The target is a putative transferase from Klebsiella.

Target sequence: MLLASVLERMGDDAGAWDHYYKASWSGNCRDAAWWSLARLAMKRGDVADALEKVNTSLRFNASNPLAMGLKALALANSGQKKAALEFIFASLEQYPLSYPLHCARWMIERSDDARETLLRITGRRGVNASLLAGWLLSIGQTSAVKEVLCGSGQSGSAADALACVAK

Starting binder sequence: NEKSEKEIAKLMELKELFGEVVEAIEKKMEKISKMSSDDDSDEGRRERSNLEQEIDMNMDAADFIKKMMVKLARKLAKQ

Predicted complex (target, then binder):
Amino acid sequence: MLLASVLERMGDDAGAWDHYYKASWSGNCRDAAWWSLARLAMKRGDVADALEKVNTSLRFNASNPLAMGLKALALANSGQKKAALEFIFASLEQYPLSYPLHCARWMIERSDDARETLLRITGRRGVNASLLAGWLLSIGQTSAVKEVLCGSGQSGSAADALACVAK
Amino acid sequence: NEKSEKEIAKLMELKELFGEVVEAIEKKMEKISKMSSDDDSDEGRRERSNLEQEIDMNMDAADFIKKMMVKLARKLAKQ
Repeated sequence: MLLASVLERMGDDAGAWDHYYKASWSGNCRDAAWWSLARLAMKRGDVADALEKVNTSLRFNASNPLAMGLKALALANSGQKKAALEFIFASLEQYPLSYPLHCARWMIERSDDARETLLRITGRRGVNASLLAGWLLSIGQTSAVKEVLCGSGQSGSAADALACVAK
Repeated sequence: NEKSEKEIAKLMELKELFGEVVEAIEKKMEKISKMSSDDDSDEGRRERSNLEQEIDMNMDAADFIKKMMVKLARKLAKQ
């Protein structure tokens, strides 16, 4: 796990992939390894592979909201928006305050209710918006970061400053 | 001069935000350090794994904020 993470941060995604795959055979870290393989697949736009890998991660650890958010986005991006929303609402029963799940809901629905809910959960504190931005970056959703940060805090807040600079 | 003052204010806000994200990381690391070494259950392992993955995401947020601070500082230095 650690070597693969270092290789990824150095931009060696192929080396990272190989070492995450080796780690997937370890009972202690296989859920995290499959999660990281799903992230790499999503970063390269291979949505079908990302969905397969995140499903494998969730079989070993069904209680990971980070992976649940990625699964929802992968389902929606594969043309399964109804299944994605059903999965989100089922998962929110277990994790009603999950930033990844509420963010995924808003990115899929684009409804005022989903946006208001996301802002309520995250938008009062710049640190919460930043943690959500970290999740988006880790799954290759870089273009969504500015969208998520815009209007997530009060004017003149740290969240507003970050959104303005991020453009 | 007004533009420079607004950009300095933004830089100070980003510095404060960076500190808050680092504090969130430290709290999660402390939570892990307080977890029993005797808890070898699947539930205990998953809780630890989830916290470690959250720390990794928080590190990405911190790196992003730092990059934006550097970008803004370079802009100020050109003025």

All structures and binding effects described here come from prediction rather than measurement.

If the binder takes E to Q at position 20 and L to H at position 72, it is predicted to bind less strongly. E20, on the binder's first helix, rests against the target's V127, while L72, on the second, has no lasting contact. The variant cannot be placed reliably on the target, so neither substitution can be singled out, and the starting design remains the running best.

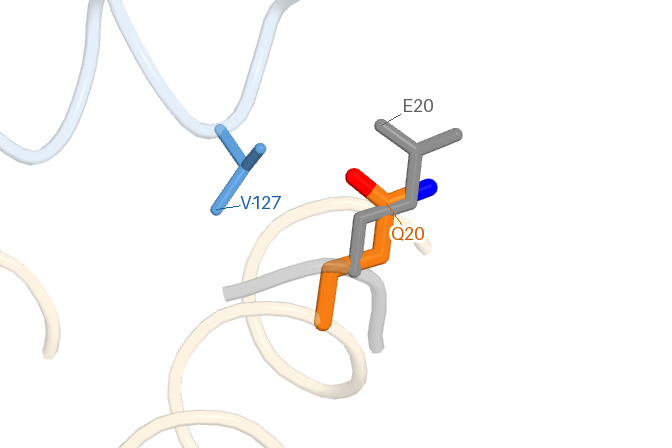
E to Q at binder position 20 beside target V127, with the old side chain gray, the new one orange and target residues blue. Dashes in these pictures mark polar contacts in a single prediction; the discussion ignores those that don't recur across predictions.

S to A at position 49 and M to E at position 68, applied to the second helix, yield a looser predicted binder and are dropped. S49 hydrogen-bonds to the target's D31, and M68 lies on its L162, V165 and A166. The variant's placement is uncertain, but removing a hydroxyl and bringing a carboxylate to a nonpolar patch could both be costly.

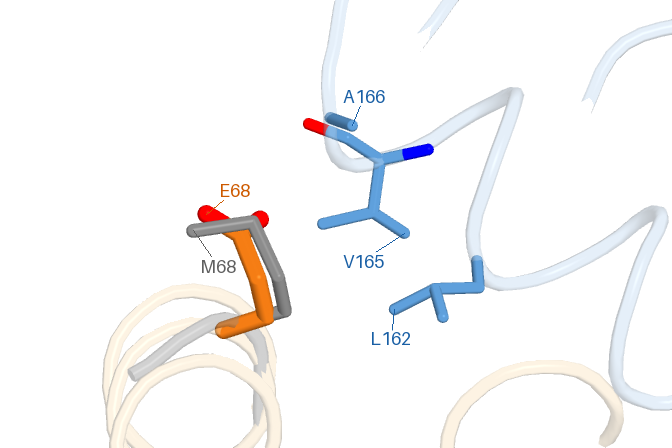
M to E at binder position 68 with target L162, V165 and A166, the variant superimposed on the earlier design's pose.

V to N at position 21, R to D at position 46, M to Q at position 59 and M to L at position 68 likely make a better binder than the running best. V21 only grazes the target, whereas N21 hydrogen-bonds to its S130. D46 keeps the contact with target N61, Q59 settles against target R9, and L68 stays on target L162 while leaving V165 and A166. The new hydrogen bond may help, though no substitution is isolated. All four carry forward.

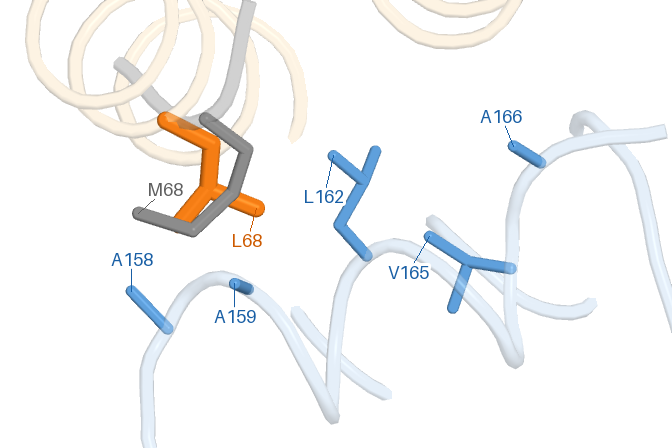
M to L at binder position 68 with target A158, A159, L162, V165 and A166.

The predicted consequence of L to M at position 14, L to A at position 17, N to W at position 50 and E to F at position 54 is greatly weakened binding. In the running best, L14 touches the target's L162, L17 its G126 and S130, and E54 very little. N50 hydrogen-bonds to target N61 and the backbone of S63. No dependable binding geometry emerges, but alanine probably leaves a gap, and tryptophan cannot reproduce an amide's bonding to that loop. The set is discarded.

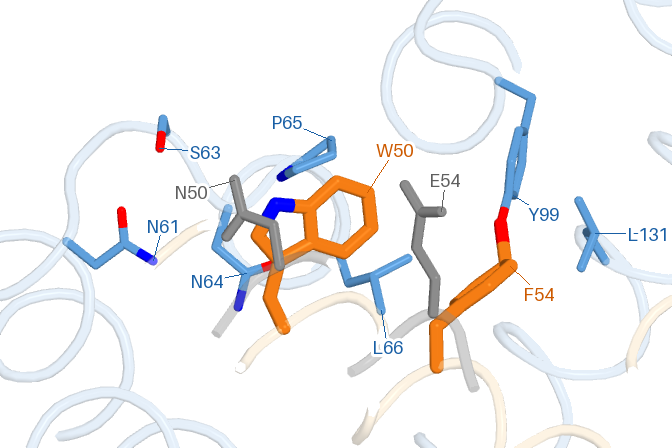
N to W at binder position 50 and E to F at position 54, with target N61, S63, N64, L66 and L131.

With E to N at position 13 and E to L at position 20, predicted binding holds steady. E13 has no persistent partner here, while N13 meets the target's A163, and L20 touches target V127 as E20 does. Binder K10 also gains a salt bridge to target D160. These additions bring no clear benefit, and the running best stands.

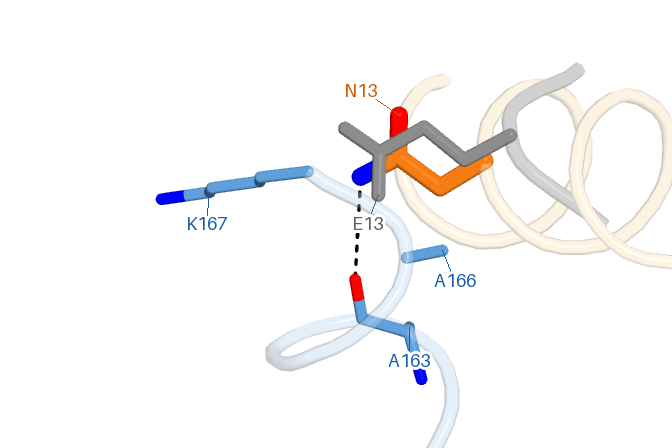
E to N at binder position 13 with target A163, A166 and K167.

If D to E at position 46 and L to K at position 68 are introduced, the binder is expected to hold the target less strongly. E46 retains target N61 and adds a hydrogen bond to S63. K68 leaves target L162 for V165, bonding to its backbone. The new hydrogen bonds perhaps fail to repay the loss of leucine from a hydrophobic surface. Neither substitution is kept.

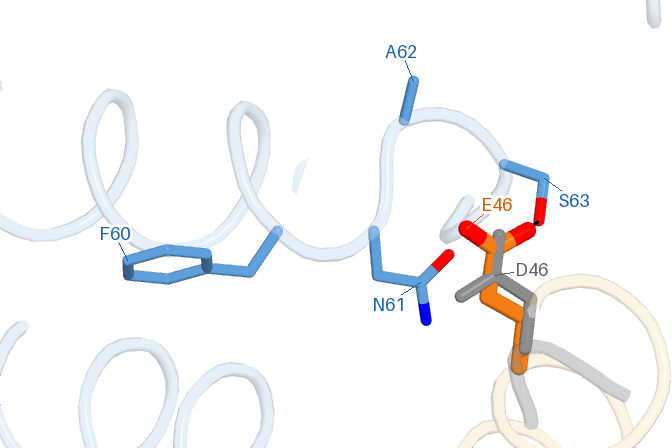
D to E at binder position 46 with target F60, N61, A62 and S63.

Q to G at position 53 and F to Y at position 64 yield a tighter binder in the prediction, and both are retained. G53 gives up glutamine's hydrogen bonds to the target's D31 and N64 and its contact with A32 and W35. Y64 keeps phenylalanine's hold on target L137 and V145 and also reaches A133 and L162. The broader ring contact could explain the gain, although the contacts do not show why losing Q53 is tolerated.

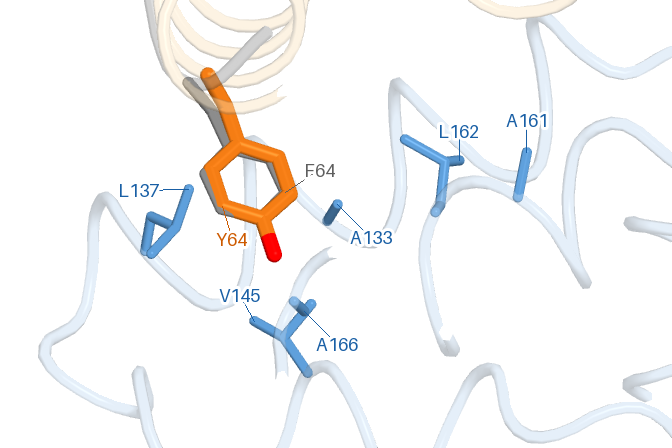
F to Y at binder position 64 with target A133, L137, V145 and L162.

Y to N at position 64 with K to L at position 71 likely gives a far poorer binder than the running best, which stays in place. Y64 spans the nonpolar patch just described, while K71 only brushes the target's V165 and K167. The model finds no convincing placement for the variant. A short amide may simply be unable to cover the surface that the ring does.

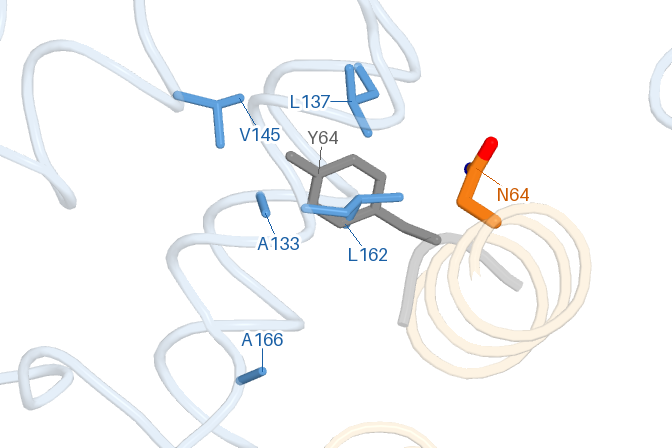
Y to N at binder position 64 with target A133, L137, V145, L162 and A166.

The expected consequence of E to M at position 13, L to M at position 14, N to E at position 21 and D to E at position 56 is sharply weakened binding. E13 and D56 are marginal to the interface, but L14 sits on the target's A161 and N21 bonds to its S130. Again the complex is too uncertain to read. Methionine at 14 has now appeared in two large setbacks, though never alone, and this set is also abandoned.

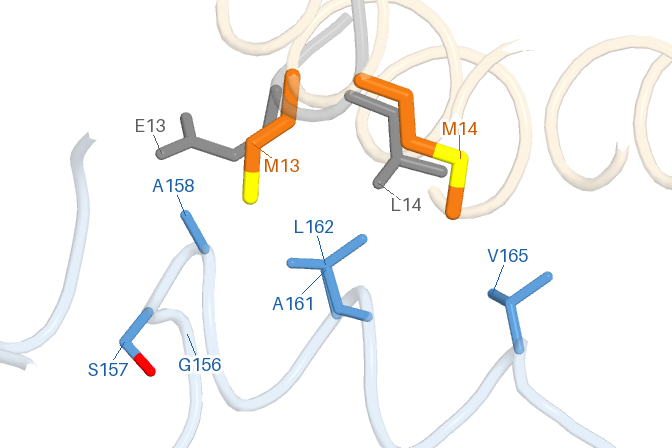
E to M at binder position 13 and L to M at position 14, with target S157, A158, A161, L162 and V165.

With D to K at position 60 and K to M at position 67, computed binding improves over the running best. D60 forms a salt bridge with the target's R9. K60 pairs with target E8 instead, keeps G134 and adds S138, despite coming near the positive R39. Neither residue at 67 makes a stable contact, so the gain may come from lysine's longer reach along the target helix. Both substitutions stay.

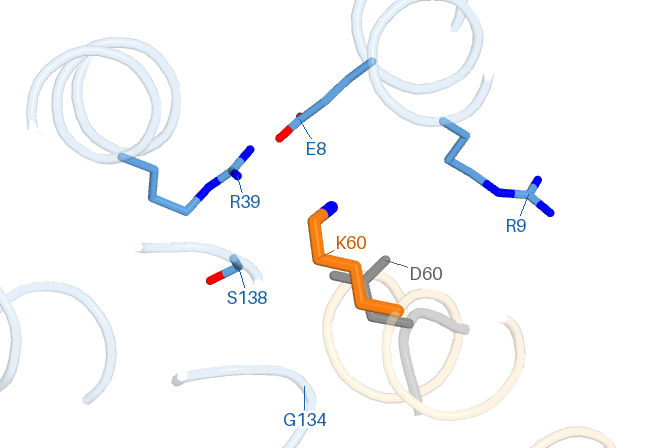
D to K at binder position 60 with target E8, R9, R39, G134 and S138.

If the binder receives L to Y at position 17, D to N at position 46, Q to R at position 59 and L to I at position 72, it is predicted to bind much less strongly. L17 nestles among the target's G126, V127, S130, A158 and L162, whereas Y17 merely skims R125, suggesting that the ring does not fit. R59 brings a positive charge beside target R9, I72 loses target V165, and binder L14 and E20 come away too. N46 gains a hydrogen bond to target N61, but the whole set is rejected.

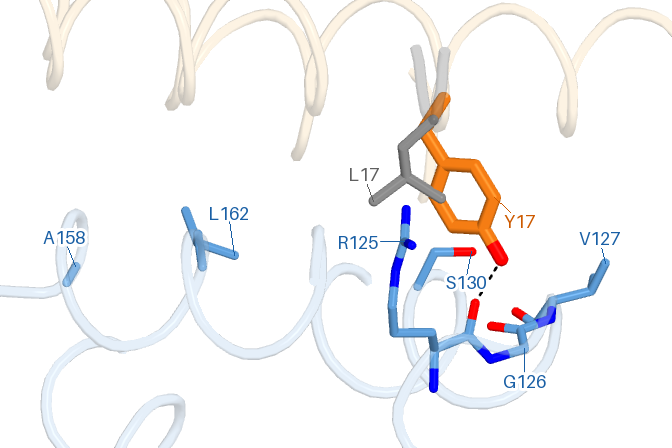
L to Y at binder position 17 with target R125, G126, V127, S130, A158 and L162.

N to L at position 58 and K to I at position 60, both on the second helix, yield a tighter modelled binder and become part of the running best. L58 keeps the target's L131 and adds S130. I60 surrenders the salt bridge to target E8, but removes the like charge near R39 and touches L137 as well as G134 and S138. This stretch of target helix seems to reward nonpolar contact more than charge pairing.

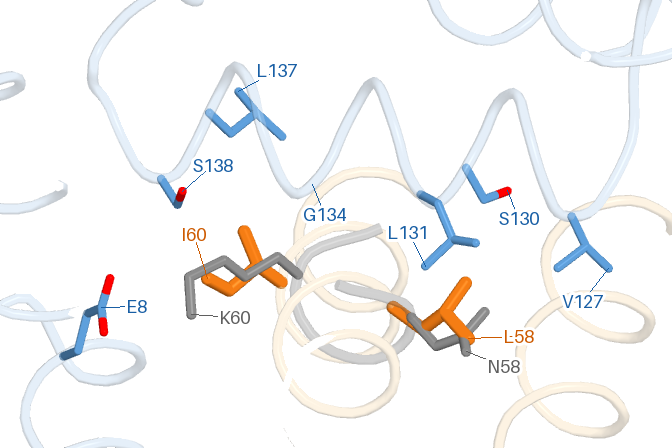
K to I at binder position 60 and N to L at position 58, with target E8, S130, L131, G134, L137 and S138.

A to V at position 61 and Y to K at position 64 likely leave the binder on par with the running best, and are not adopted. Position 61 moves from the target's S130 to A133, and position 64 from its L137 to V165. The ring is therefore dispensable in this setting. Lysine's long aliphatic stem may supply contact that asparagine cannot, or valine may compensate.

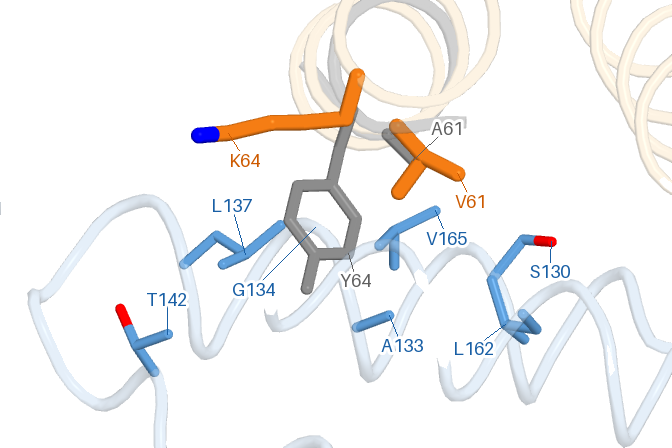
A to V at binder position 61 and Y to K at position 64, with target S130, A133, L137 and V165.

The computed consequence of K to Q at position 10, E to Q at position 13, E to A at position 30 and K to D at position 71 is strengthened binding. Q10 adds the target's A161 to its contact with V165. Where E13 is hardly engaged, Q13 lies against target S157, A158 and A161 and hydrogen-bonds to the A158 backbone. Position 30 stays clear of the target, while the previously unengaged position 71 now forms a salt bridge with target K167. Binder Y64 also bonds to that lysine's backbone. Better anchoring around the target's C-terminal segment plausibly accounts for the gain, and all four are kept.

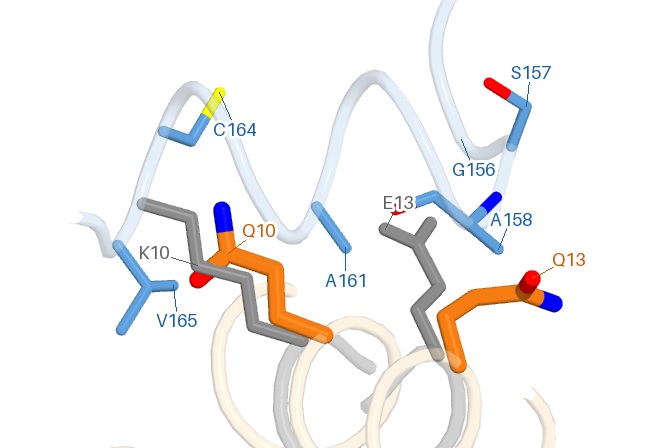
E to Q at binder position 13 and K to Q at position 10, with target S157, A158, A161 and V165.

With S to A at position 4 and R to K at position 48, predicted binding is essentially unchanged. Neither position engages the target consistently, before or after, and the running best stands.

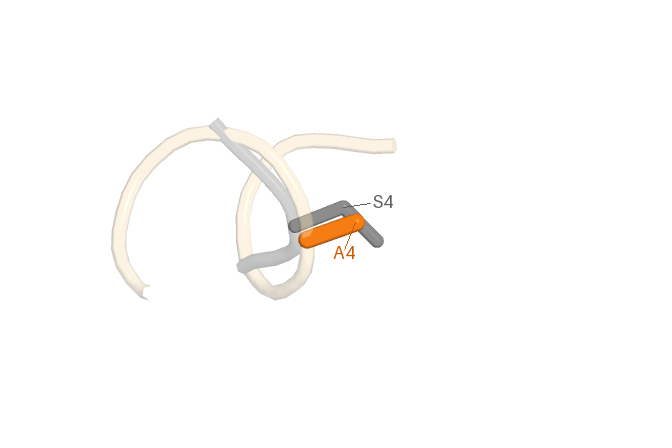
S to A at binder position 4, with no target residue near enough to draw.

The best design overall is the one completed by the substitutions at 10, 13, 30 and 71. It is predicted to bind far better than the starting design, with a confidently modelled interface.

Final binder sequence: NEKSEKEIAQLMQLKELFGENVEAIEKKMAKISKMSSDDDSDEGRDERSNLEGEIDMLQIAADYIKMLMVDLARKLAKQ

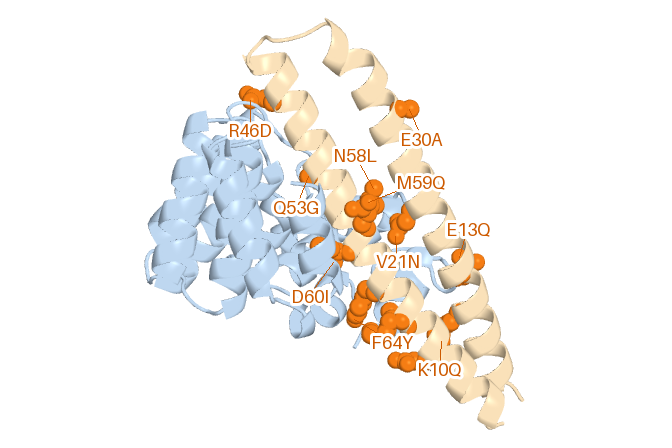
The final complex, with the target pale blue, the binder pale orange and side chains that differ from the start as orange spheres.

The predictions favor a nonpolar center with polar anchors around it, bearing in mind that every substitution was tested in company. On the binder's first helix, leucines at 14 and 17 suit the surface around target L162. On the second, M57, L58 and I60 cover the target helix from L131 to S138, and L68 covers target V165 and A166. Position 64 appears to want a long or broad side chain, with tyrosine retained and lysine tolerated alongside V61.

At the rim, the favored binder residues are amides at 13, 21 and 50, bonding to target A158, S130 and the N61 loop respectively, and serine at 49 for target D31. Acidic residues at 63 and 71 meet target R9 and K167. The predictions argue against charge at 68, a much smaller or bulkier residue at 17, a short polar one at 64, tryptophan at 50 and a positive charge at 59 beside target R9, with some suspicion also falling on methionine at 14.